The target is a CheY chemotaxis protein, or CheY-like receiver domain, from Rhodobacterales: MRPNAPLKCPRVFSHSEQVLGAPLAVTLTGRRILIAEDEGLLALDMEFALIDAGATVLGPVIDVQDGLELLTANPDIDAAILDLDLRGNPVYPIADALRERGVPFVFHTGLGSTDDLHARYGNETRIFTKPSHMESVIGALVQMIPGPR

The starting design is a 70-residue minibinder: MKRLEDMSYEELQALFQEIFAENREEMDRRFGERAEEFRKIPLEDYPKDFVVRLLERMLRYVERVRRRAQ

Backbone model:
């Protein structure tokens, strides 16, 4: 414990300290992952989880236009995590652009019907319900990203 | 010493705000003006297990940044 620290809470980190933390660091090293998510705390969790896994995070973008500009500026995106709605606008233009480029993506969305997503992008499309355990999301990305790192 | 999962939401909220305050430059670099919005989010609106996992990630991150600055 640091003396005189302004922190009022115990200095001990969670007991889950780092017993099993290493798996995330080996799975996405050197990969560039786009996040499209407008809810701040969820974007925060996703970004730190991806950093733990060794990834470079692109975004998070909070609206469709910024996402499209980021895609244009970044030809080397390995995968993406997409919310369905970005400030009231469907994410489909970003998802369609990623599909055209052959970049894998998953949806990370709130409660609701997934039928339209499977109709549009295929039944194998991975859809995670918010808030997901990010290890599961990252595991899916690892399986979907082609080729050696 | 107290585990994060044993902390009240009030204690978790205080820790969350403290992490931002003690790492202001890094949080501003990553989030810009949104860093102030994040500090105000009531953590009790989220499941406690999500909040604990988030704080564990944040603590690991800021520790790595601190080590690199040495």
């Amino acid at each position: 414990m640091r003396p005189n620290a302004p922190l009022k809470c115990p200095r001990v980190f969670s007991h889950s300290e780092q017993v099993l933390g290493a798996p995330l660091a080996v799975t996405l090293t050197g990969r560039r992952i786009l996040i499209a998510e407008d809810e701040g705390l969820l974007a925060l969790d996703m970004e730190f989880a991806l950093i733990d896994a060794g990834a470079t995070v692109l975004g998070p973008v909070i609206d469709v236009q910024d996402g499209l500009e980021l895609l244009t500026a970044n030809p080397d995106i390995d995968a993406a995590i997409l919310d369905l709605d970005l400030r009231g606008n469907p994410v489909y233009p970003i998802a369609d652009a990623l599909r055209e480029r052959g970049v894998p993506f998953v949806f990370h969305t709130g409660l609701g019907s997934t039928d339209d997503l499977h109709a549009r992008y295929g039944n194998e499309t991975r859809i995670f319900t918010k808030p997901s355990h990010m290890e599961s999301v990252i595991g899916a990305l690892v399986q979907m990203i082609p080729g050696p790192r | 010493m107290k585990r994060l999962e044993d902390m009240s939401y009030e204690e978790l909220q205080a820790l969350f705000q403290e992490i931002f305050a003690e790492n202001r430059e890094e949080m501003d670099r990553r989030f810009g003006e949104r860093a102030e919005e994040f500090r105000k989010i009531p953590l009790e609106d989220y499941p406690k297990d999500f909040v604990v996992r988030l704080l564990e990630r944040m603590l690991r991150y800021v520790e790595r940044v601190r080590r690199r600055a040495q």

The site centres on a target helix that displays hydrophobic Leu41, Leu42, Leu44, Phe48 and Ile51 among acidic Asp45, Glu47 and Asp52, with Pro131 and His133 in a nearby loop. The binder meets it with three helices and a connecting loop. All structures and outcomes here are computed, not measured, with each substitution's effect inferred from a predicted interface.

What happens when Leu54 to Asn and Arg57 to Val are made in the binder's third helix? Predicted binding is weaker, and the starting design remains the current lead. Asn54 keeps the leucine's contact with target Asp45 but loses target Leu41 and Leu44. Val57 touches only target Phe48, giving up Ala49 and the salt bridges to Asp45 and Glu135. Lost hydrophobic packing, lost charge pairing or both could be responsible.

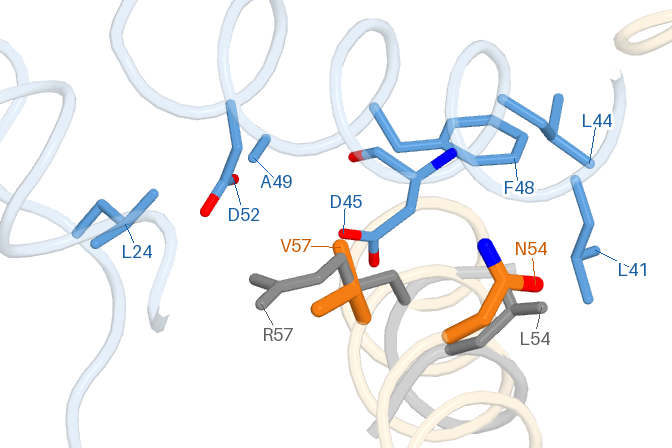
Leu54 to Asn and Arg57 to Val near target Leu44, Asp45 and Phe48, with old side chains gray, new ones orange and target residues blue. Dashes in these pictures mark polar contacts in a single prediction; the text counts only contacts that most of the models share.

Does Ile41 to Leu, in the binder's loop, make a difference? The modelled interface improves, and this design becomes the current lead. The isoleucine rests against target Leu41, while the leucine also reaches target Gly40 as the binder shifts. Glycine leaves its backbone exposed, and a side chain that branches farther out may cover it better.

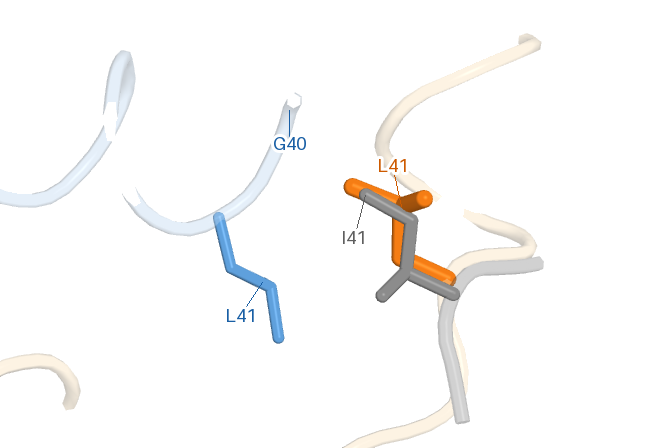
Binder Ile41 to Leu beside target Gly40 and Leu41, with the old binder overlaid on the new pose.

How does the binder fare with Phe31 to Ser and Phe38 to Asn? Predicted affinity is lower, so both are dropped. In the first helix, Phe31 lies against target Leu44, Glu47 and Phe48, whereas serine finds no lasting partner. In the second, Asn38 keeps target Leu44 but loses Gly40. Small polar side chains probably cover this largely nonpolar surface poorly.

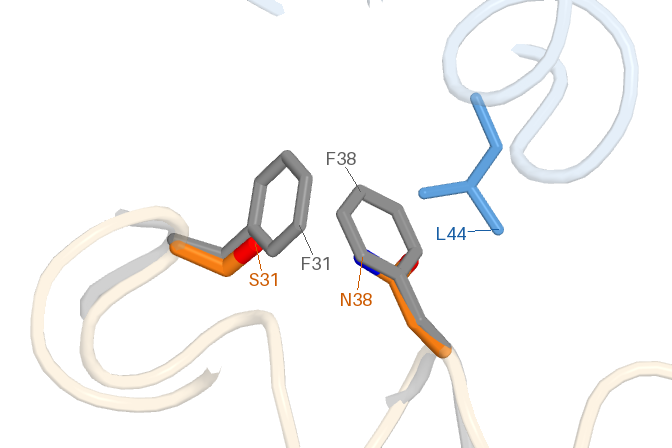
Phe31 to Ser and Phe38 to Asn near target Leu44, with the old binder overlaid on the new pose.

What about Met58 to Val in the binder's third helix? It is predicted to be deleterious, and the current lead keeps methionine. Both side chains touch target Phe48, while small contact changes elsewhere run in both directions, so the cause is unclear.

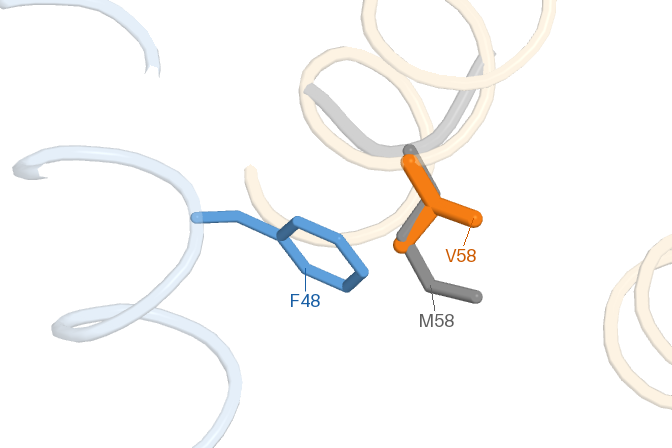
Met58 to Val beside target Phe48, with the old binder overlaid on the new pose.

What follows from Phe31 to Leu and Phe38 to Leu in the binder? Predicted binding is stronger, and both join the current lead. Leu31 keeps target Leu44 but releases Glu47 and Phe48, and Leu38 covers target Gly40 and Leu44 as the ring did. Binder Met27 now reaches target Phe48, and binder Arg34 replaces Arg30 in the salt bridge to target Glu47. The leucines may preserve hydrophobic cover while giving their neighbours room.

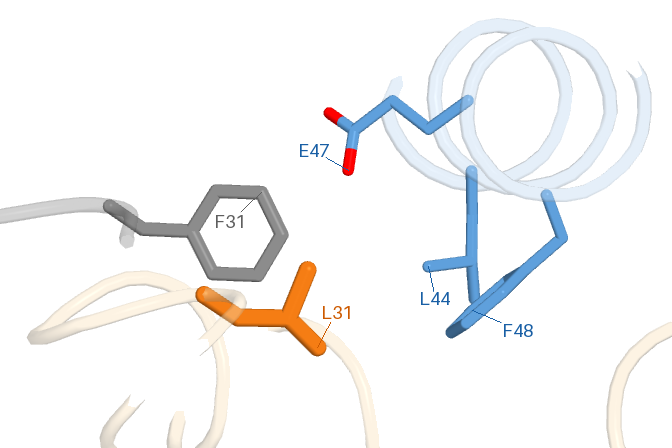
Phe31 to Leu near target Leu44, Glu47 and Phe48.

How do Phe50 to Arg and Met58 to Ser, both in the binder's third helix, affect the design? The modelled interface deteriorates sharply, and neither is kept. Phe50 sits among target Leu41, Leu42, Asp45 and Pro131, but arginine only grazes Leu42 and Pro131. Ser58 retains target Phe48 and loses Leu44. Binder Phe16 and Leu43 also part from target Leu41, suggesting that the polar replacements loosen a whole hydrophobic cluster.

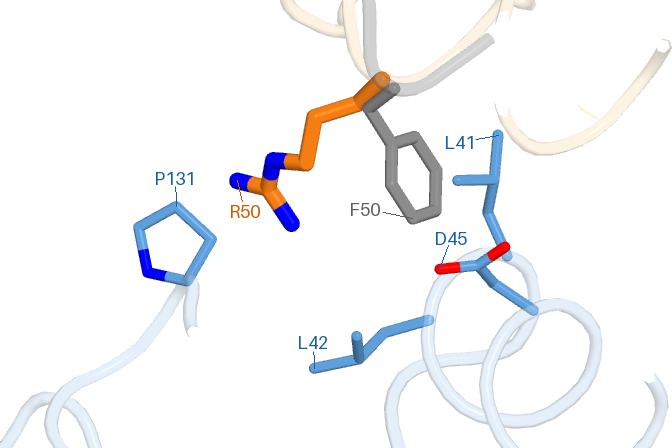
Phe50 to Arg among target Leu41, Leu42, Asp45 and Pro131.

Does Tyr61 to Phe, which removes a hydroxyl from the binder's third helix, matter? Predicted affinity is lower, so tyrosine stays. Either ring lies against target Phe48 and Ile51, and the contacts do not reveal what the hydroxyl contributes.

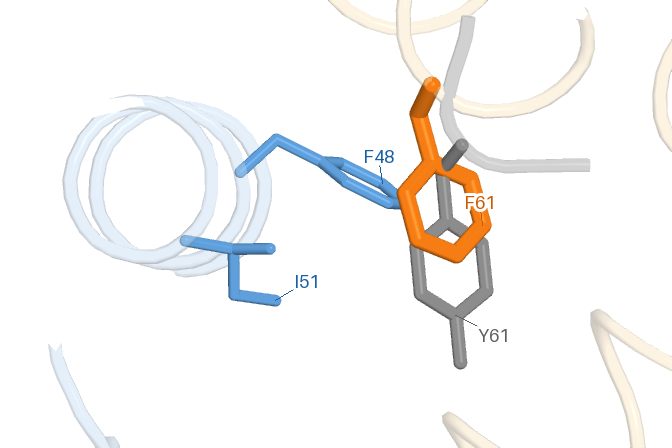
Tyr61 to Phe beside target Phe48 and Ile51.

What if Tyr61 to Phe comes with Leu4 to Pro, in the binder's opening loop? The pair is predicted to be deleterious and is set aside. Neither residue at position 4 holds a steady contact with the target, and Phe61 still meets target Phe48 and Ile51. Binder Tyr46 slips off target Leu42, but there is no clear sign that proline adds a cost of its own.

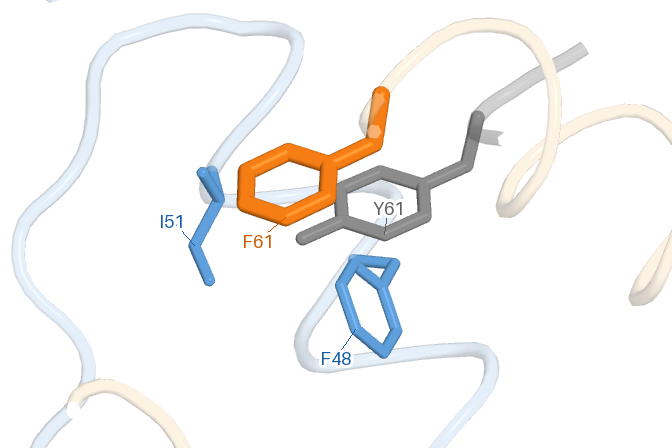
Tyr61 to Phe in this paired design, with target Phe48 and Ile51.

What does Val65 to Ala do, near the end of the binder's third helix? It is predicted to be neutral, and the current lead stands. Neither side chain engages the target consistently, which probably explains why trimming it matters so little.

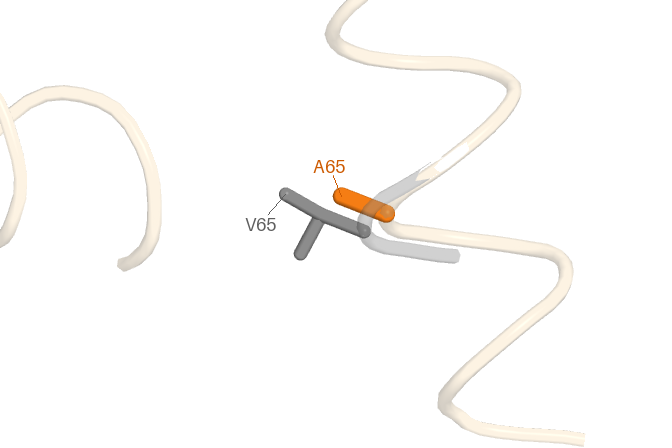
Val65 to Ala, with no target residue near enough to draw.

How does the binder respond to Phe16 to Ile, in its first helix, together with Phe50 to Leu? Predicted binding is much weaker, and both rings stay. Ile16 loses the phenylalanine's hold on target Leu41 and Leu44. Leu50 keeps target Leu41, Leu42 and Asp45 but falls short of Pro131. Hydrophobicity alone seems insufficient, and at least one of these positions may need an aromatic ring's reach.

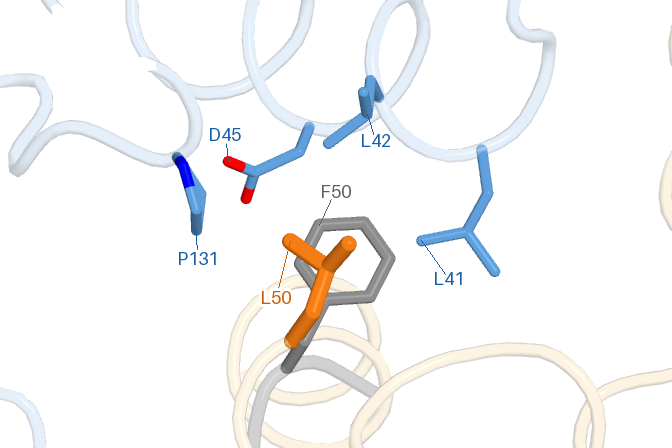
Phe50 to Leu among target Leu41, Leu42, Asp45 and Pro131.

What comes of Arg30 to Gln in the binder's first helix? Predicted affinity is about the same, leaving the current lead in place. Arginine touches target Ile51, and glutamine adds a hydrogen bond to target Glu47 and packing against Phe48. Extra contacts need not bring a predicted gain.

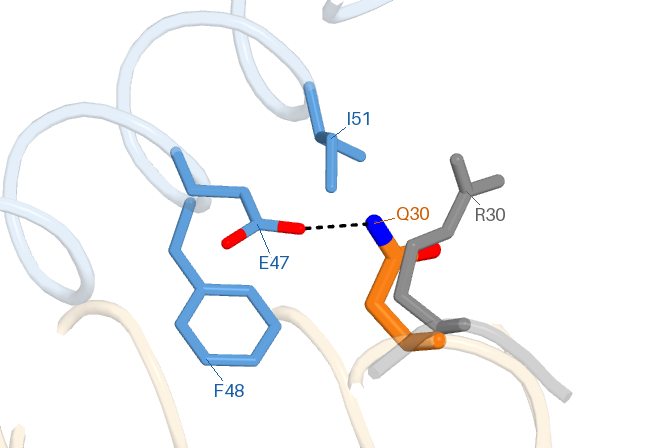
Arg30 to Gln near target Glu47, Phe48 and Ile51.

And if Arg30 to Gln is paired with Asp49 to Glu, in the binder's third helix? Predicted binding hardly changes, and the pair is not adopted. Gln30 again meets target Glu47, Phe48 and Ile51, while Glu49 brushes target Ser16 where aspartate had no steady partner. Binder Phe50 loses target Pro131 and binder Arg53 loses its hydrogen bond to target His133, so gains and losses may cancel.

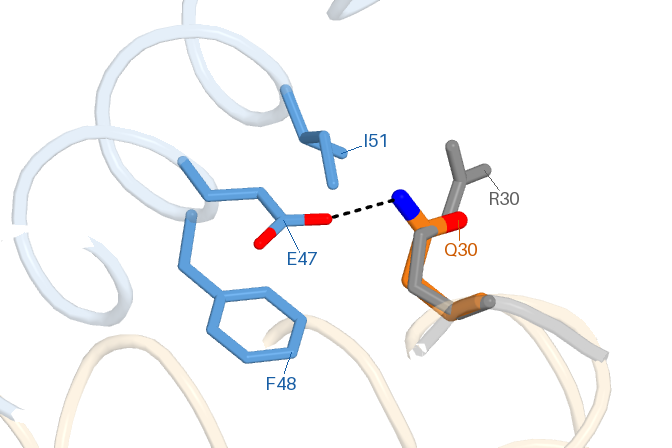
Arg30 to Gln near target Glu47, Phe48 and Ile51, with the old binder overlaid on the new pose.

What is the effect of Glu56 to Pro with Tyr61 to Phe in the binder? Predicted affinity is far lower, and both are discarded. Pro56 presses against target Leu20, which glutamate only skims, and Phe61 keeps target Phe48 and Ile51. However, binder Phe16, Met27 and Arg30 lose target Leu44, Phe48 and Ile51, respectively. Proline cannot donate a backbone hydrogen bond and may distort the third helix, though its effect is not isolated.

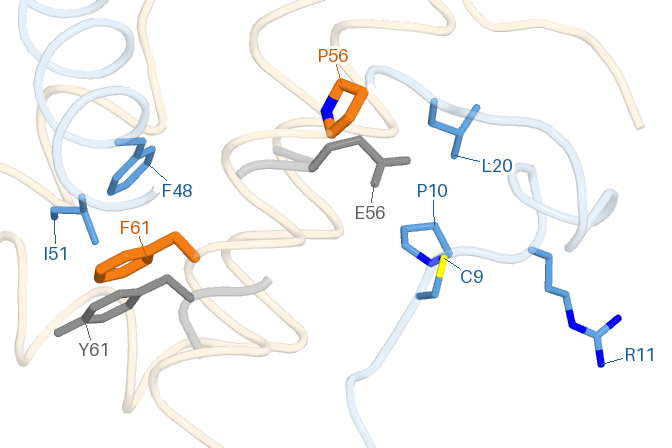
Glu56 to Pro and Tyr61 to Phe, with target residues including Leu20, Phe48 and Ile51.

How do Arg30 to Tyr and Leu31 to Tyr play out in the binder's first helix? They are predicted to be strongly deleterious, and the current lead is unchanged. Tyr30 keeps target Ile51 and adds Glu47, and Tyr31 keeps target Leu44 and adds Phe48. Meanwhile binder Met27, Arg34 and Tyr61 lose target Phe48, Pro60 and Ile51, respectively. The bulky rings may gain their contacts by displacing useful neighbours.

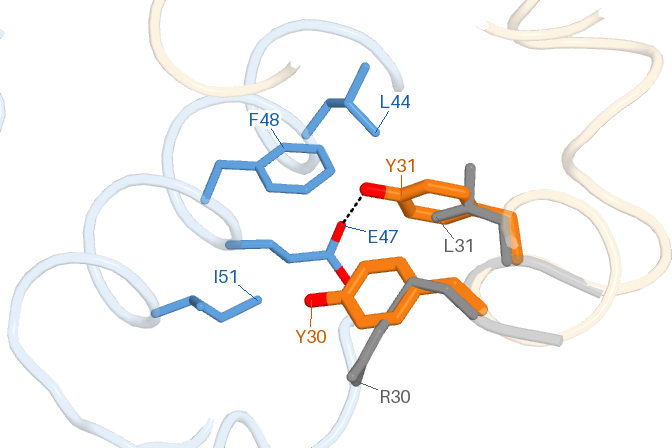
Arg30 to Tyr and Leu31 to Tyr near target Leu44, Glu47, Phe48 and Ile51, with the old binder overlaid on the new pose.

What happens when the binder combines Arg30 to Gln with Met58 to Val? The modelled interface improves, making this the current lead. Gln30 trades target Ile51 for Phe48 and a hydrogen bond to Glu47. Val58 keeps target Phe48 but leaves Leu44, while binder Leu31 gains target Phe48 and binder Leu54 regains target Leu41. Neither substitution helped alone, so they may cooperate, although valine was first tried before the leucines at 31 and 38 arrived.

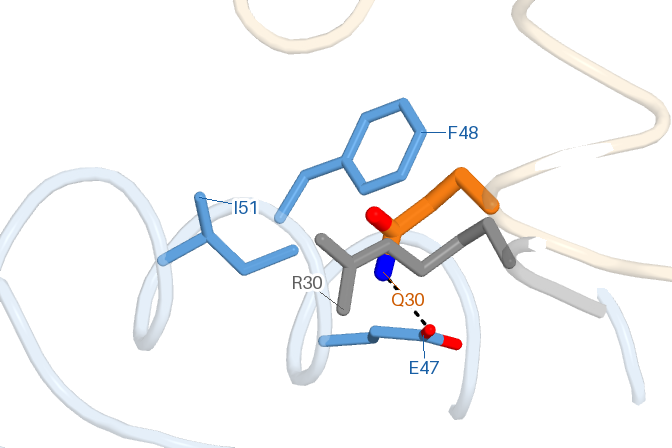
Arg30 to Gln in this combination, beside target Glu47, Phe48 and Ile51.

Where do Glu18 to Arg, in the binder's first helix, and Arg57 to Ile leave the design? Predicted binding is far weaker, and neither is retained. In the current lead, Glu18 forms a salt bridge with target Arg11, and Arg57 forms one with target Asp45 while lying along Phe48 and Ala49. The variant cannot be placed reliably, so its contacts are unknown, but reversing one charge and removing the other plausibly spoils both pairings.

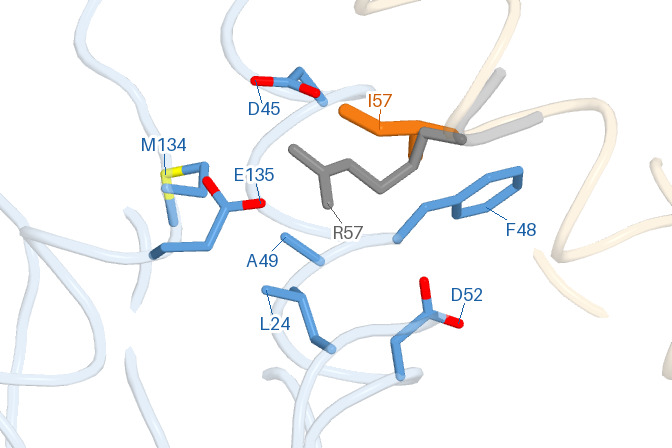
Arg57 to Ile near target Asp45, Phe48 and Ala49, with the variant overlaid on the earlier design's pose.

What about Leu31 to Tyr with Tyr46 to Trp, the latter in the binder's loop? The modelled interface deteriorates greatly, and the pair is rejected. Tyr31 adds target Glu47 to Leu44 and Phe48, while binder Gln30 loses target Phe48. Trp46 still touches target Glu39, Leu41 and Leu42, but lacks tyrosine's hydrogen bond to Glu39. Crowding at 31, the missing bond or both may be responsible.

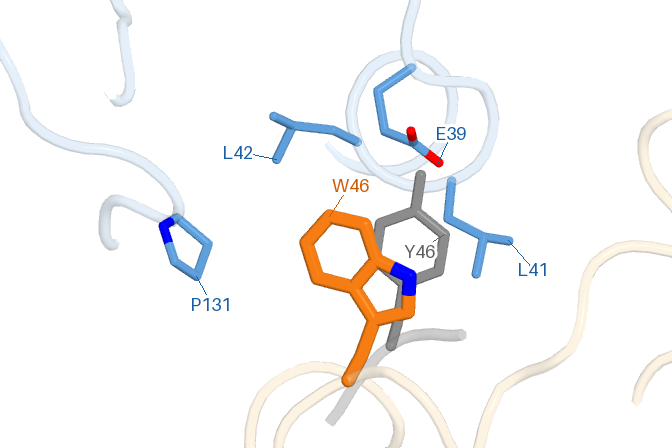
Tyr46 to Trp near target Glu39, Leu41, Leu42 and Pro131.

How does the binder take Leu38 to Tyr together with Tyr61 to Phe? Predicted affinity is essentially unchanged, and the current lead stays. Tyr38 keeps target Gly40 and adds Leu44, whereas Phe61 keeps target Phe48 and loses Ile51. A gain at 38 might offset a cost at 61, but this design cannot separate them.

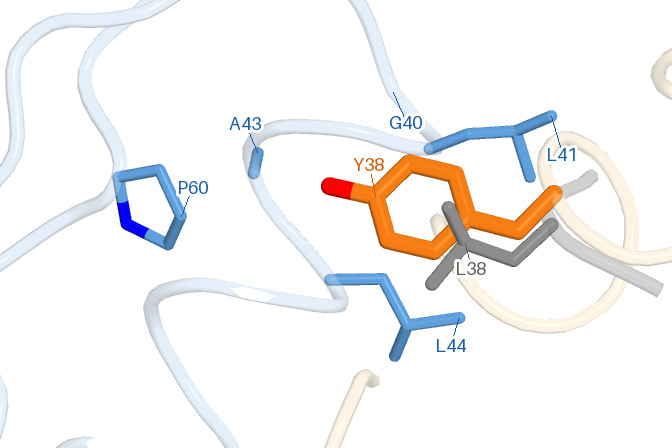
Leu38 to Tyr, with target residues including Gly40, Leu41 and Leu44.

The best design overall carries Arg30 to Gln, Phe31 to Leu, Phe38 to Leu, Ile41 to Leu and Met58 to Val. Its interface is modelled with confidence, and its predicted binding is much stronger than the starting design's.

Its sequence is: MKRLEDMSYEELQALFQEIFAENREEMDRQLGERAEELRKLPLEDYPKDFVVRLLERVLRYVERVRRRAQ

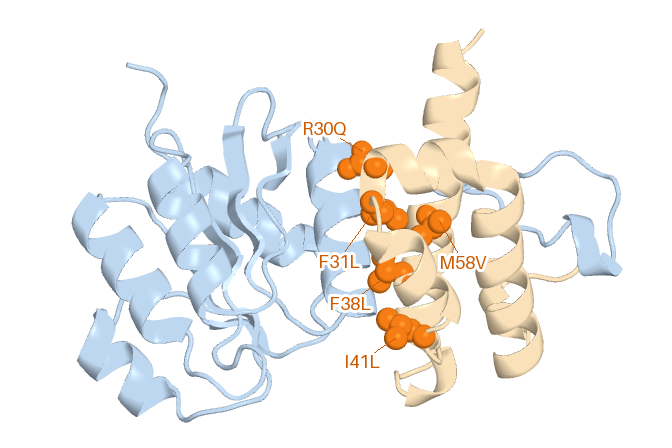
The whole final complex, with the target pale blue, the binder pale orange and side chains that differ from the start as orange spheres.

The predictions favor a binder that covers the target's hydrophobic helix with well-fitted side chains. Around target Gly40, Leu41, Leu42 and Leu44, that means phenylalanine at binder positions 16 and 50 and leucine at 31, 38, 41 and 54, with some latitude at 38. Target Phe48 suits binder Tyr61, along with Val58 when Gln30 and the new leucines accompany it.

They also favor partners for the target's charges: binder Arg57 for target Asp45, binder Gln30 and Arg34 for target Glu47, binder Tyr46 for target Glu39, and binder Glu18 for target Arg11. Binder Arg64 pairs with target Asp52, though it is never varied. Much of this evidence comes from paired substitutions, so individual assignments are tentative. On that basis, the predictions argue against small polar or charged residues in the hydrophobic patch, shrinking the rings at binder positions 16 and 50, tyrosine at 31, proline within the third helix, and giving up the salt bridges at 18 and 57.